Student: The target is a Bola-like protein from fungi, with this sequence: MLARLRPRSLRFYSTPSPPSGLSNNERALYQKLAKRFSPTALNVQDVSGGCGDFYAIVIASDEFKGLSKIKQHKLVNSALAEEIKSMHGLQLQTMLPGGK

The starting nanobody has this sequence: EVQLLESGGGEVQPGGSLRLSCAASGFTISDYTMSWYRQAPGKQREWVSTINIDGTTYYAESVKGRFTISRDNAKNTLYLQMSSLRAEDTAVYYCAAGRNYWVFGRATLESFMDYWGQGTLVTVKP

Modelled complex:
Amino acid sequence: MLARLRPRSLRFYSTPSPPSGLSNNERALYQKLAKRFSPTALNVQDVSGGCGDFYAIVIASDEFKGLSKIKQHKLVNSALAEEIKSMHGLQLQTMLPGGK
Amino acid sequence: EVQLLESGGGEVQPGGSLRLSCAASGFTISDYTMSWYRQAPGKQREWVSTINIDGTTYYAESVKGRFTISRDNAKNTLYLQMSSLRAEDTAVYYCAAGRNYWVFGRATLESFMDYWGQGTLVTVKP
């Protein structure tokens, strides 16, 4: 009780539940990003017809605060370093909570 | 107004070299992933090379070792240095720009490109 840490609830974010109907690869990416960034918004979509070659990702997180756009992107790319080995490309939109 | 304008195309002998330029206006190329594509007569447009926003580069297998993509952010200009040119390199060459896009492999998705140039013709004599 007295050693109350900063739990996720103090940020008043709800980590979005994965949408139903995600492929195994989409779900794996979604869960990894959800765990790493505690995002307030997260969308992961394979835009290559299920082949896993191209993804579109939208992610909003406090973890991006104070970072340039390229640094925000590099945090996400680093978190997905293993998965990127099997991609050809990624469209990535990063923002602060509230869509900034 | 956004514009990409290619130049430097022309006629060259096999084994020769050309340098293509793509001058951008209306946006800052350092914020974009920049690519070259080409389209030979009667063929589909194909990807040639990409430079990501962090400067990492990728090449189609058919041009690797012969072509070098680069950019000059101060001049807002993308380049393609072509060497050891072959007849099969004859094509109209296009530059393209994609915001929020990262290339990690030897293929691209054209729908991720926001802006396209009008092209410059390269002819390598048979």

Tutor: All the structures and binding outcomes here are computed predictions, and none has been measured.

Student: Numbering each chain sequentially, what does Trp102→Leu do in the binder's CDR3?

Tutor: This variant is expected to be a much weaker binder than the start. Trp102 rests against the target's helical His73 and hydrogen-bonds to it, while its backbone pairs with Leu90 in a target strand. With leucine, no reliable binding arrangement emerges. Leucine is hydrophobic but has neither the flat ring nor the side-chain donor, which probably explains the loss.

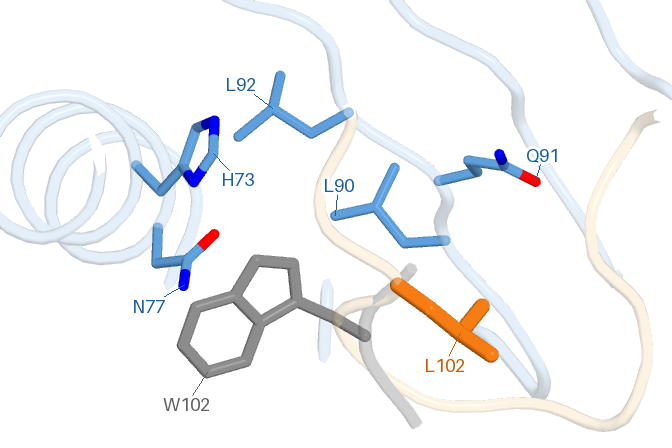
Binder Trp102→Leu, with the old side chain in gray, the new one in orange, and target residues including His73 and Leu90 in blue. Only one of the repeated predictions is pictured each time, with dashes for its possible hydrogen bonds; only those that persist from model to model count as bonds in the text.

Student: What about a polar residue there, Trp102→Asn?

Tutor: Again, a much weaker binder is expected, and the complex cannot be modelled with confidence. Asparagine could in principle hydrogen-bond to target His73, but it is far shorter than tryptophan. A donor without the ring's reach and surface seems insufficient.

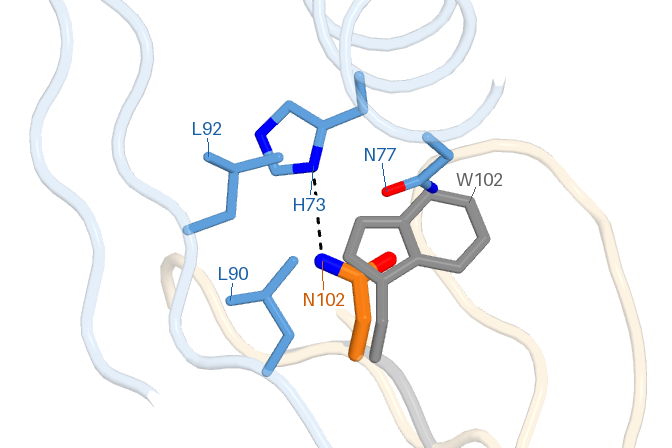
Binder Trp102→Asn beside target His73, Asn77, Leu90 and Leu92.

Student: How do Gly105→Thr and Phe112→Ser fare together in CDR3?

Tutor: The pair is expected to give a much weaker binder. In the start, Gly105 forms a backbone hydrogen bond with target His88, and Phe112 lies against target Val47 and Gln91. The variant has no dependable placement. Serine gives up aromatic surface and threonine restricts a flexible backbone, so either could contribute.

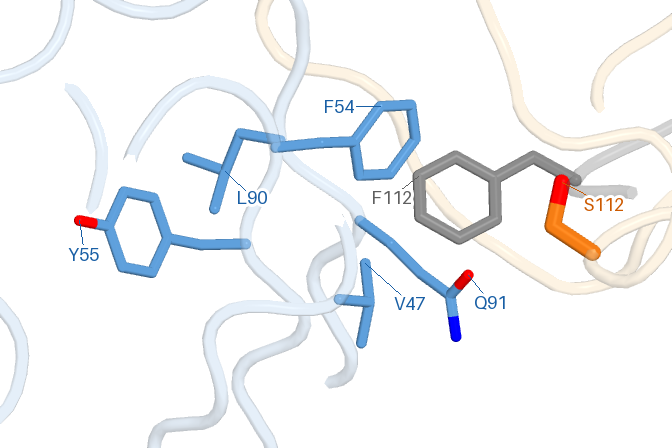
Binder Phe112→Ser near target Val47, Phe54 and Gln91.

Student: And Ile53→Arg in CDR2, with Leu109→Phe in CDR3?

Tutor: That is expected to be a weaker binder than the start. Phe109 keeps leucine's contact with target Phe54 and also reaches Val47. However, Arg53 only grazes target Ile70, where isoleucine sits snugly, and binder Asp54 loses contact with target Lys74. A positive charge may be unwelcome near the target's Lys69 and Lys74, though the two mutations are not separated.

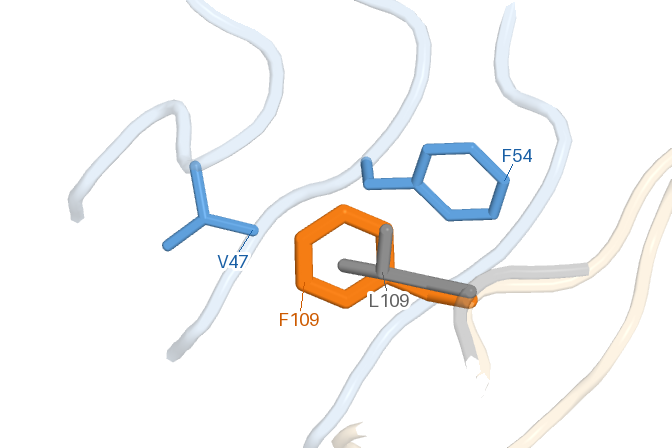
Binder Leu109→Phe with target Val47 and Phe54.

Student: What happens with Ile53→Leu plus Phe104→Leu?

Tutor: The prediction is a much weaker binder. Leu53 still meets target Ile70. In CDR3, Phe104 nestles among target Ile84, Met87, Gly89 and Leu90; leucine keeps most of that, and the backbone bond to target His88, but no longer reaches Leu90. Incomplete filling of this hydrophobic patch is a plausible cause.

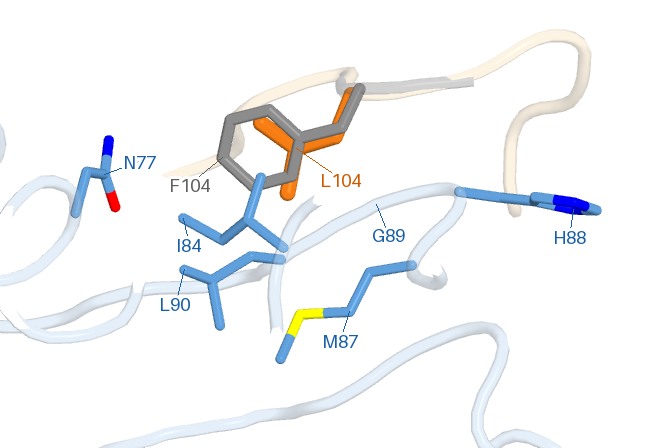
Binder Phe104→Leu among target Ile84, Met87, Gly89 and Leu90.

Student: Suppose the mutations are Trp102→Ile and Leu109→Ile.

Tutor: Then we expect a much weaker binder. The start has Trp102 on target His73 and Leu109 on target Phe54, but the variant's position is too uncertain to assign contacts. Losing tryptophan could account for this, given the single mutations there, so we learn little about Ile109.

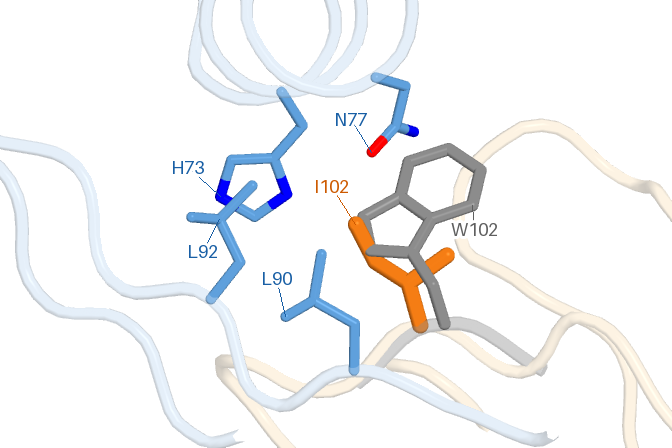
Binder Trp102→Ile with target His73, Asn77, Leu90 and Leu92.

Student: What does Phe104→Leu do alongside Arg106→Gly?

Tutor: This too is expected to be a much weaker binder than the start. Leu104 again falls short of target Leu90, and binder Tyr101 loses its contact with that residue as well. Position 106 only brushes target His88, before and after. Since both Leu104 variants share the missing contact, suspicion falls on the smaller side chain at 104.

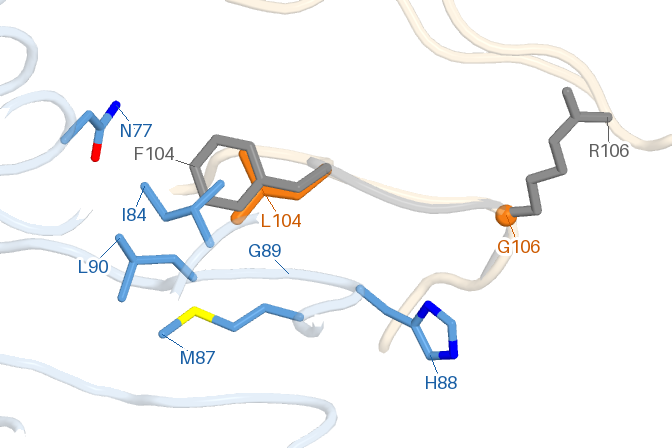
Binder Phe104→Leu and Arg106→Gly near target Ile84, Met87, His88 and Leu90.

Student: How about Ile53→Val with Phe104→Pro?

Tutor: A much weaker binder is predicted, with no trustworthy model of the complex. Valine shortens the side chain that meets target Ile70. Proline removes the ring from the hydrophobic patch and, lacking an amide hydrogen, may also upset backbone pairing with target His88.

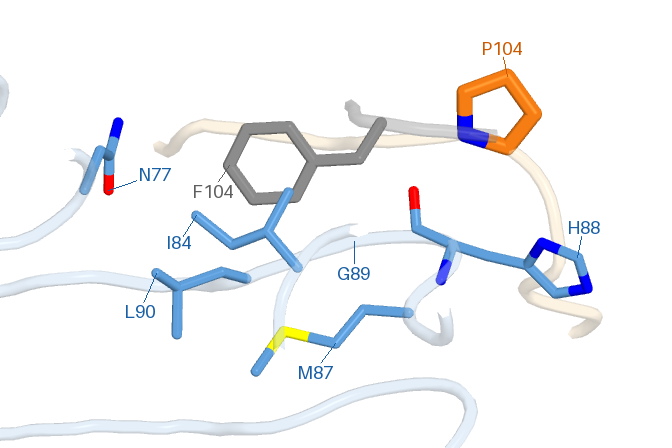
Binder Phe104→Pro, overlaid on the earlier design's pose, near target Ile84, Met87 and His88.

Student: And Trp102→Gly combined with Thr108→Leu?

Tutor: That combination is expected to be a much weaker binder, and it finds no convincing fit. Thr108 in CDR3 only skims target Phe54 to begin with, whereas glycine removes the entire side chain facing target His73. The latter is the likelier cause.

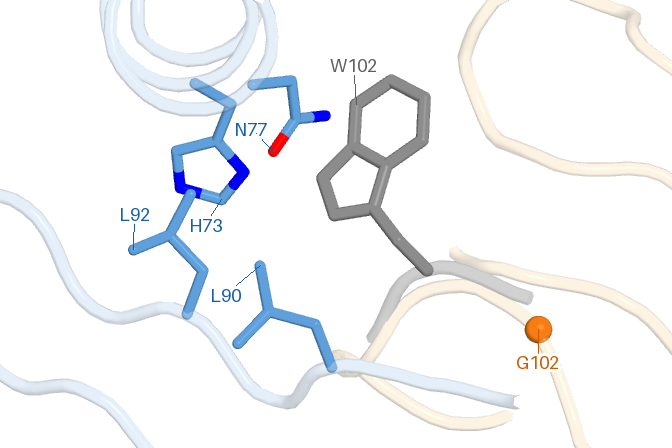
Binder Trp102→Gly, overlaid on the earlier design's pose, near target His73 and Leu90.

Student: What does Trp102→Thr do alone?

Tutor: It also yields a much weaker predicted binder, so the start remains the current lead. No clear binding mode appears. Threonine has a hydroxyl, but its short, branched side chain presumably cannot both cover target His73 and hydrogen-bond to it as tryptophan does.

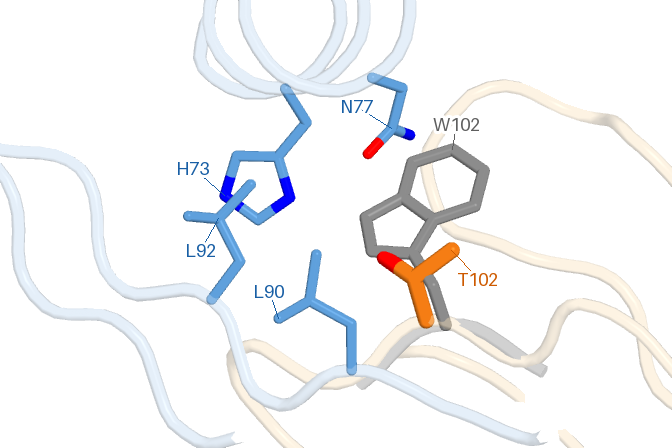
Binder Trp102→Thr beside target His73, Asn77, Leu90 and Leu92.

Student: What about Asn100→Asp with Val103→Phe, both in CDR3?

Tutor: This variant is expected to be a stronger binder, and it becomes the current lead. Asp100 preserves asparagine's contact with target His73 and backbone pairing with Leu92, and adds a salt bridge to target Lys69. Position 103 has only glancing contact either way. Elsewhere, binder Phe104 gains target His88 and binder Phe112 gains target Phe54, while the binder's Asp54 and Tyr101 lose the target's Lys74 and Leu90, respectively. Adding a complementary charge with little change in shape is an attractive explanation, but Phe103 may contribute too.

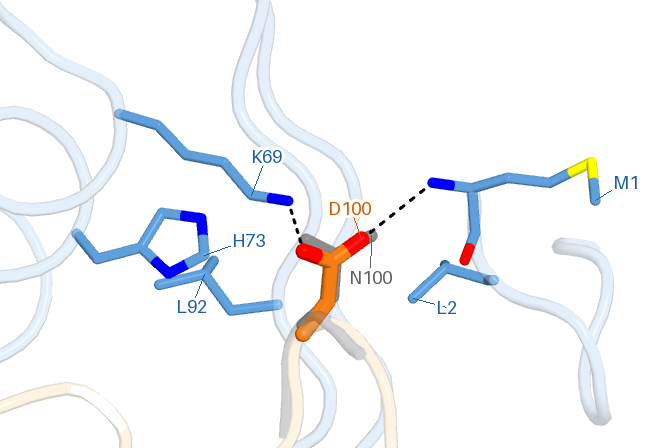
Binder Asn100→Asp with target Lys69, His73 and Leu92.

Student: With those two mutations carried forward, what does Trp102→Met do?

Tutor: Relative to the current lead, it is expected to be a much weaker binder. The tryptophan's contacts with target His73 and Leu90 give way to an unresolved interface. Methionine is long and flexible, so hydrophobic reach alone apparently cannot replace the indole ring.

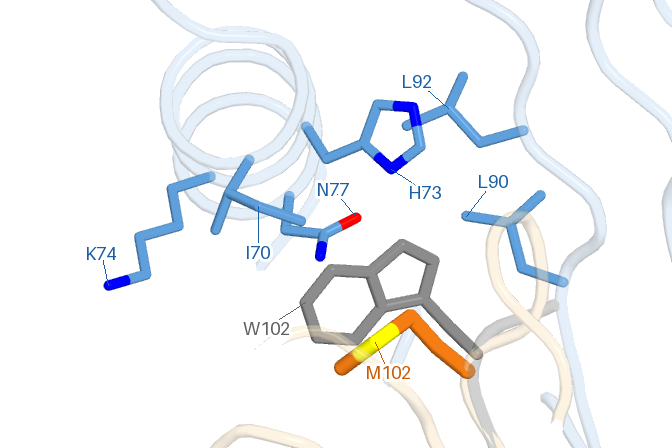
Binder Trp102→Met near target Ile70, His73, Lys74 and Leu90.

Student: And Trp102→Ile together with Leu109→Phe?

Tutor: Expect a much weaker binder, with no reliable placement on the target. Phenylalanine might offer more surface to target Phe54 than leucine does, but nothing suggests that it offsets removing the ring from target His73.

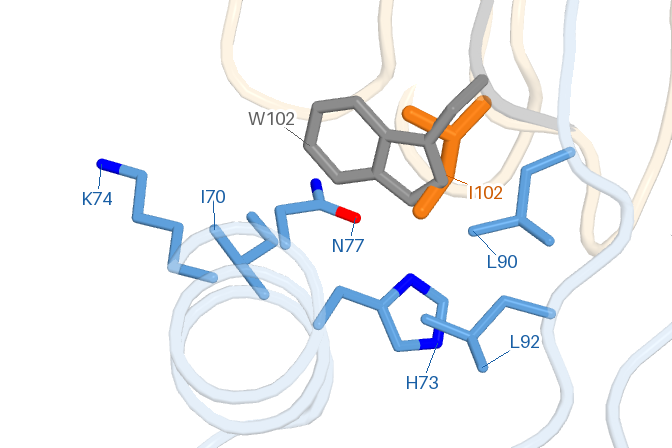
Binder Trp102→Ile near target Ile70, His73, Asn77 and Leu90.

Student: What happens with Arg106→Gly by itself?

Tutor: It is expected to make a stronger binder, and it joins the current lead. Arg106 lies against target His88, which glycine hardly reaches, but neighbouring binder Gly105 gains a backbone hydrogen bond to that histidine. Glycine's flexibility may let the loop settle more favorably. This also supports blaming Leu104 in the earlier pairing, although the background differs.

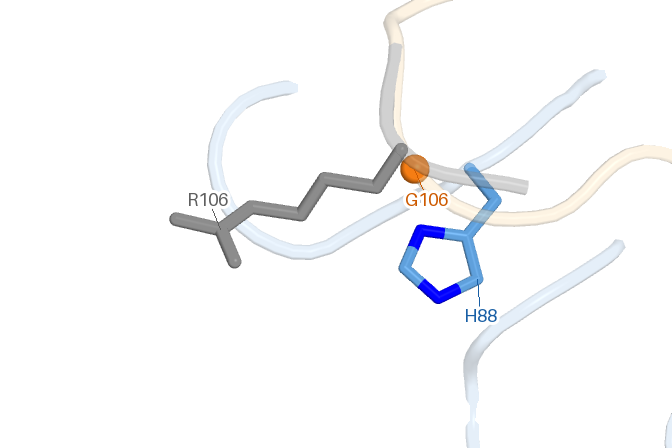
Binder Arg106→Gly beside target His88.

Student: How does Phe104→Pro fare with Ala107→Gly?

Tutor: The expected result is a much weaker binder, whose complex is too uncertain to interpret. In the current lead, Phe104 fills the patch around target Ile84, Met87 and Leu90, and Ala107 touches target His88. Both mutations strip away contact surface, and proline may distort the loop besides.

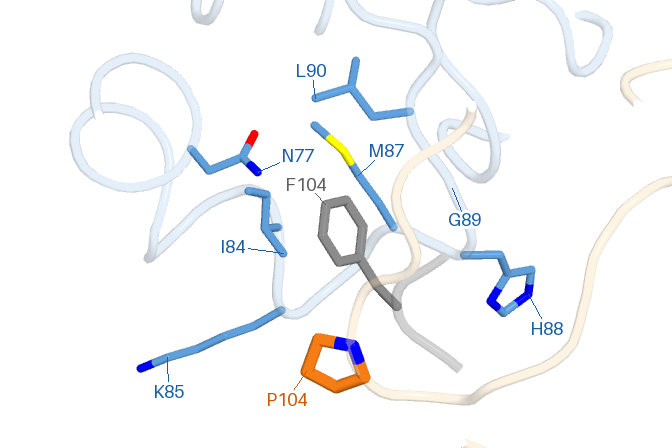
Binder Phe104→Pro, overlaid on the earlier design's pose, with target Ile84, Met87, His88 and Leu90.

Student: What about Gly105→Thr on its own?

Tutor: That is expected to be a weaker binder than the current lead. Like glycine, Thr105 hydrogen-bonds to target His88 through its backbone. It also leans on that residue, and binder Tyr101 gains contact with target Gly89, so the contacts do not explain the decline. Perhaps the loop prefers a shape that glycine adopts more easily.

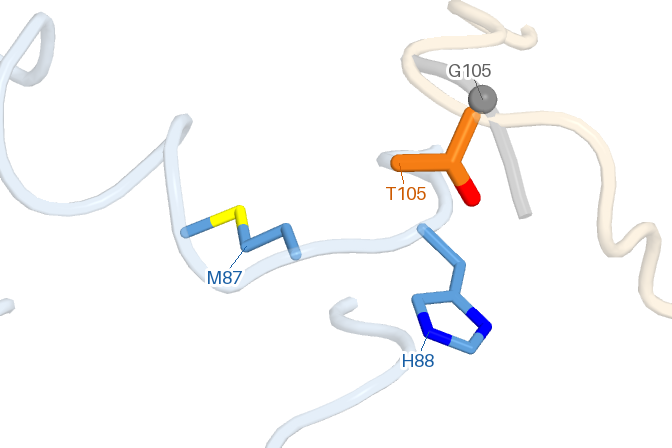
Binder Gly105→Thr with target Met87 and His88.

Student: And Ile53→Met with Leu109→Thr?

Tutor: A stronger binder is expected, and both mutations pass into the current lead. Met53 sits more loosely on target Ile70 than isoleucine does, while Thr109 maintains the contact with target Phe54. The gains lie elsewhere: binder Arg99 makes a backbone hydrogen bond to target Gln91, and binder Tyr101 settles onto target Gly89 and Leu90. CDR3 may be better seated along the strand, but neither mutation can be credited alone.

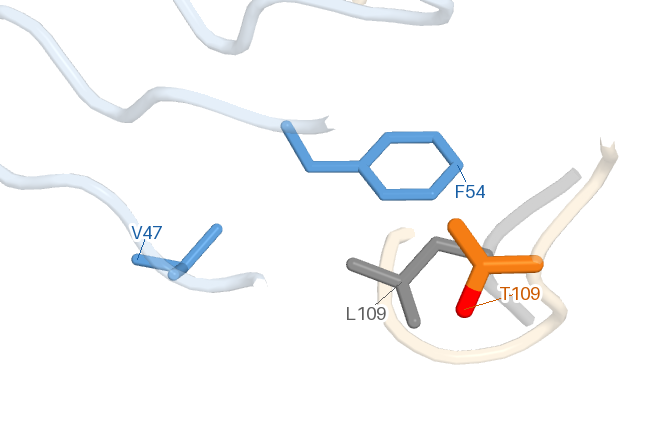
Binder Leu109→Thr beside target Val47 and Phe54.

Student: What follows from Trp102→Val plus Phe104→Pro?

Tutor: This is expected to be a much weaker binder, without a credible bound arrangement. In the current lead, Trp102 covers target Ile70 and His73, and Phe104 occupies the patch by target Ile84 and Met87. The variant removes both apparent aromatic anchors.

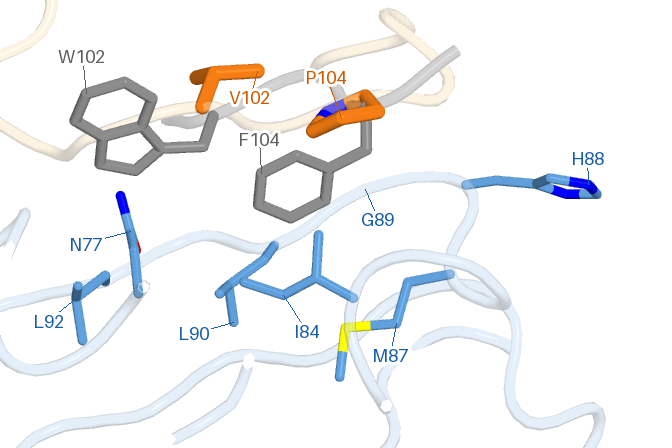
Binder Trp102→Val and Phe104→Pro near target Asn77, Ile84, Met87 and Leu90.

Student: What does Asp54→Ile do in CDR2?

Tutor: It is predicted to give a much weaker binder. In the current lead, Asp54 is back against target Lys74 and forms a salt bridge with it. Isoleucine makes only marginal contact with target Ile70 and Lys74, and target Leu90 trades its contact with binder Tyr101 for one with Phe112. Losing the charge pair is the likely cost.

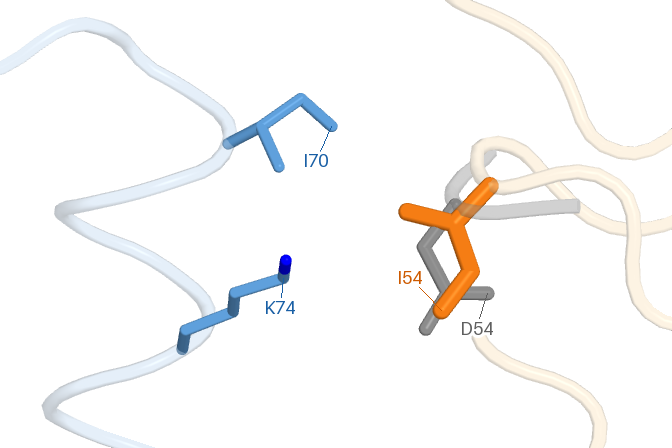
Binder Asp54→Ile with target Ile70 and Lys74.

Student: Which design comes out best overall?

Tutor: The one carrying Ile53→Met, Asn100→Asp, Val103→Phe, Arg106→Gly and Leu109→Thr. It is expected to be a much stronger binder than the start, and its interface is modelled with confidence. Its sequence is: EVQLLESGGGEVQPGGSLRLSCAASGFTISDYTMSWYRQAPGKQREWVSTINMDGTTYYAESVKGRFTISRDNAKNTLYLQMSSLRAEDTAVYYCAAGRDYWFFGGATTESFMDYWGQGTLVTVKP

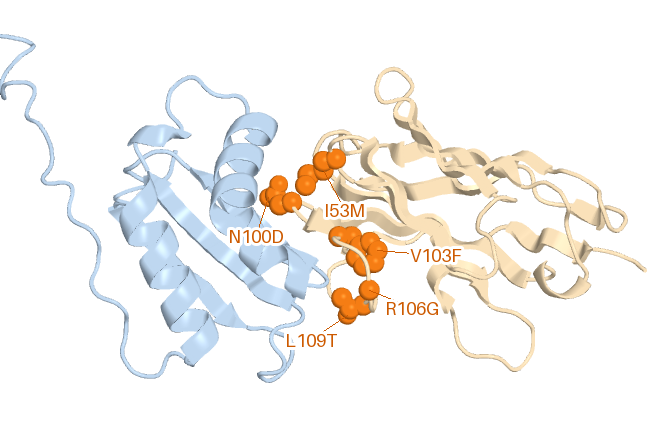
The final complex, with the target in pale blue, the binder in pale orange, and side chains that differ from the start as orange spheres.

Student: So what does this target want from a binder?

Tutor: The predictions favor a CDR3 whose backbone, at positions 100, 102 and 104, pairs with the target's Leu92, Leu90 and His88. They favor tryptophan at 102, to cover and hydrogen-bond to target His73, and phenylalanine at 104, to fill the patch formed by target Ile84, Met87 and Leu90. Binder Tyr101 and Phe112 add aromatic contact along the target's strands.

Around that core, they favor acidic residues facing the target's helical lysines: binder Asp31 and Asp100 for Lys69, and binder Asp54 for Lys74. Glycine is preferred at 105 and 106, beside target His88. Met53 and Thr109 are supported only as a pair, and Phe103 only alongside Asp100.

They argue against replacing Trp102, putting leucine or proline at 104, placing threonine at 105, or exchanging Asp54 for a hydrophobic residue, and more tentatively against a positive charge at 53.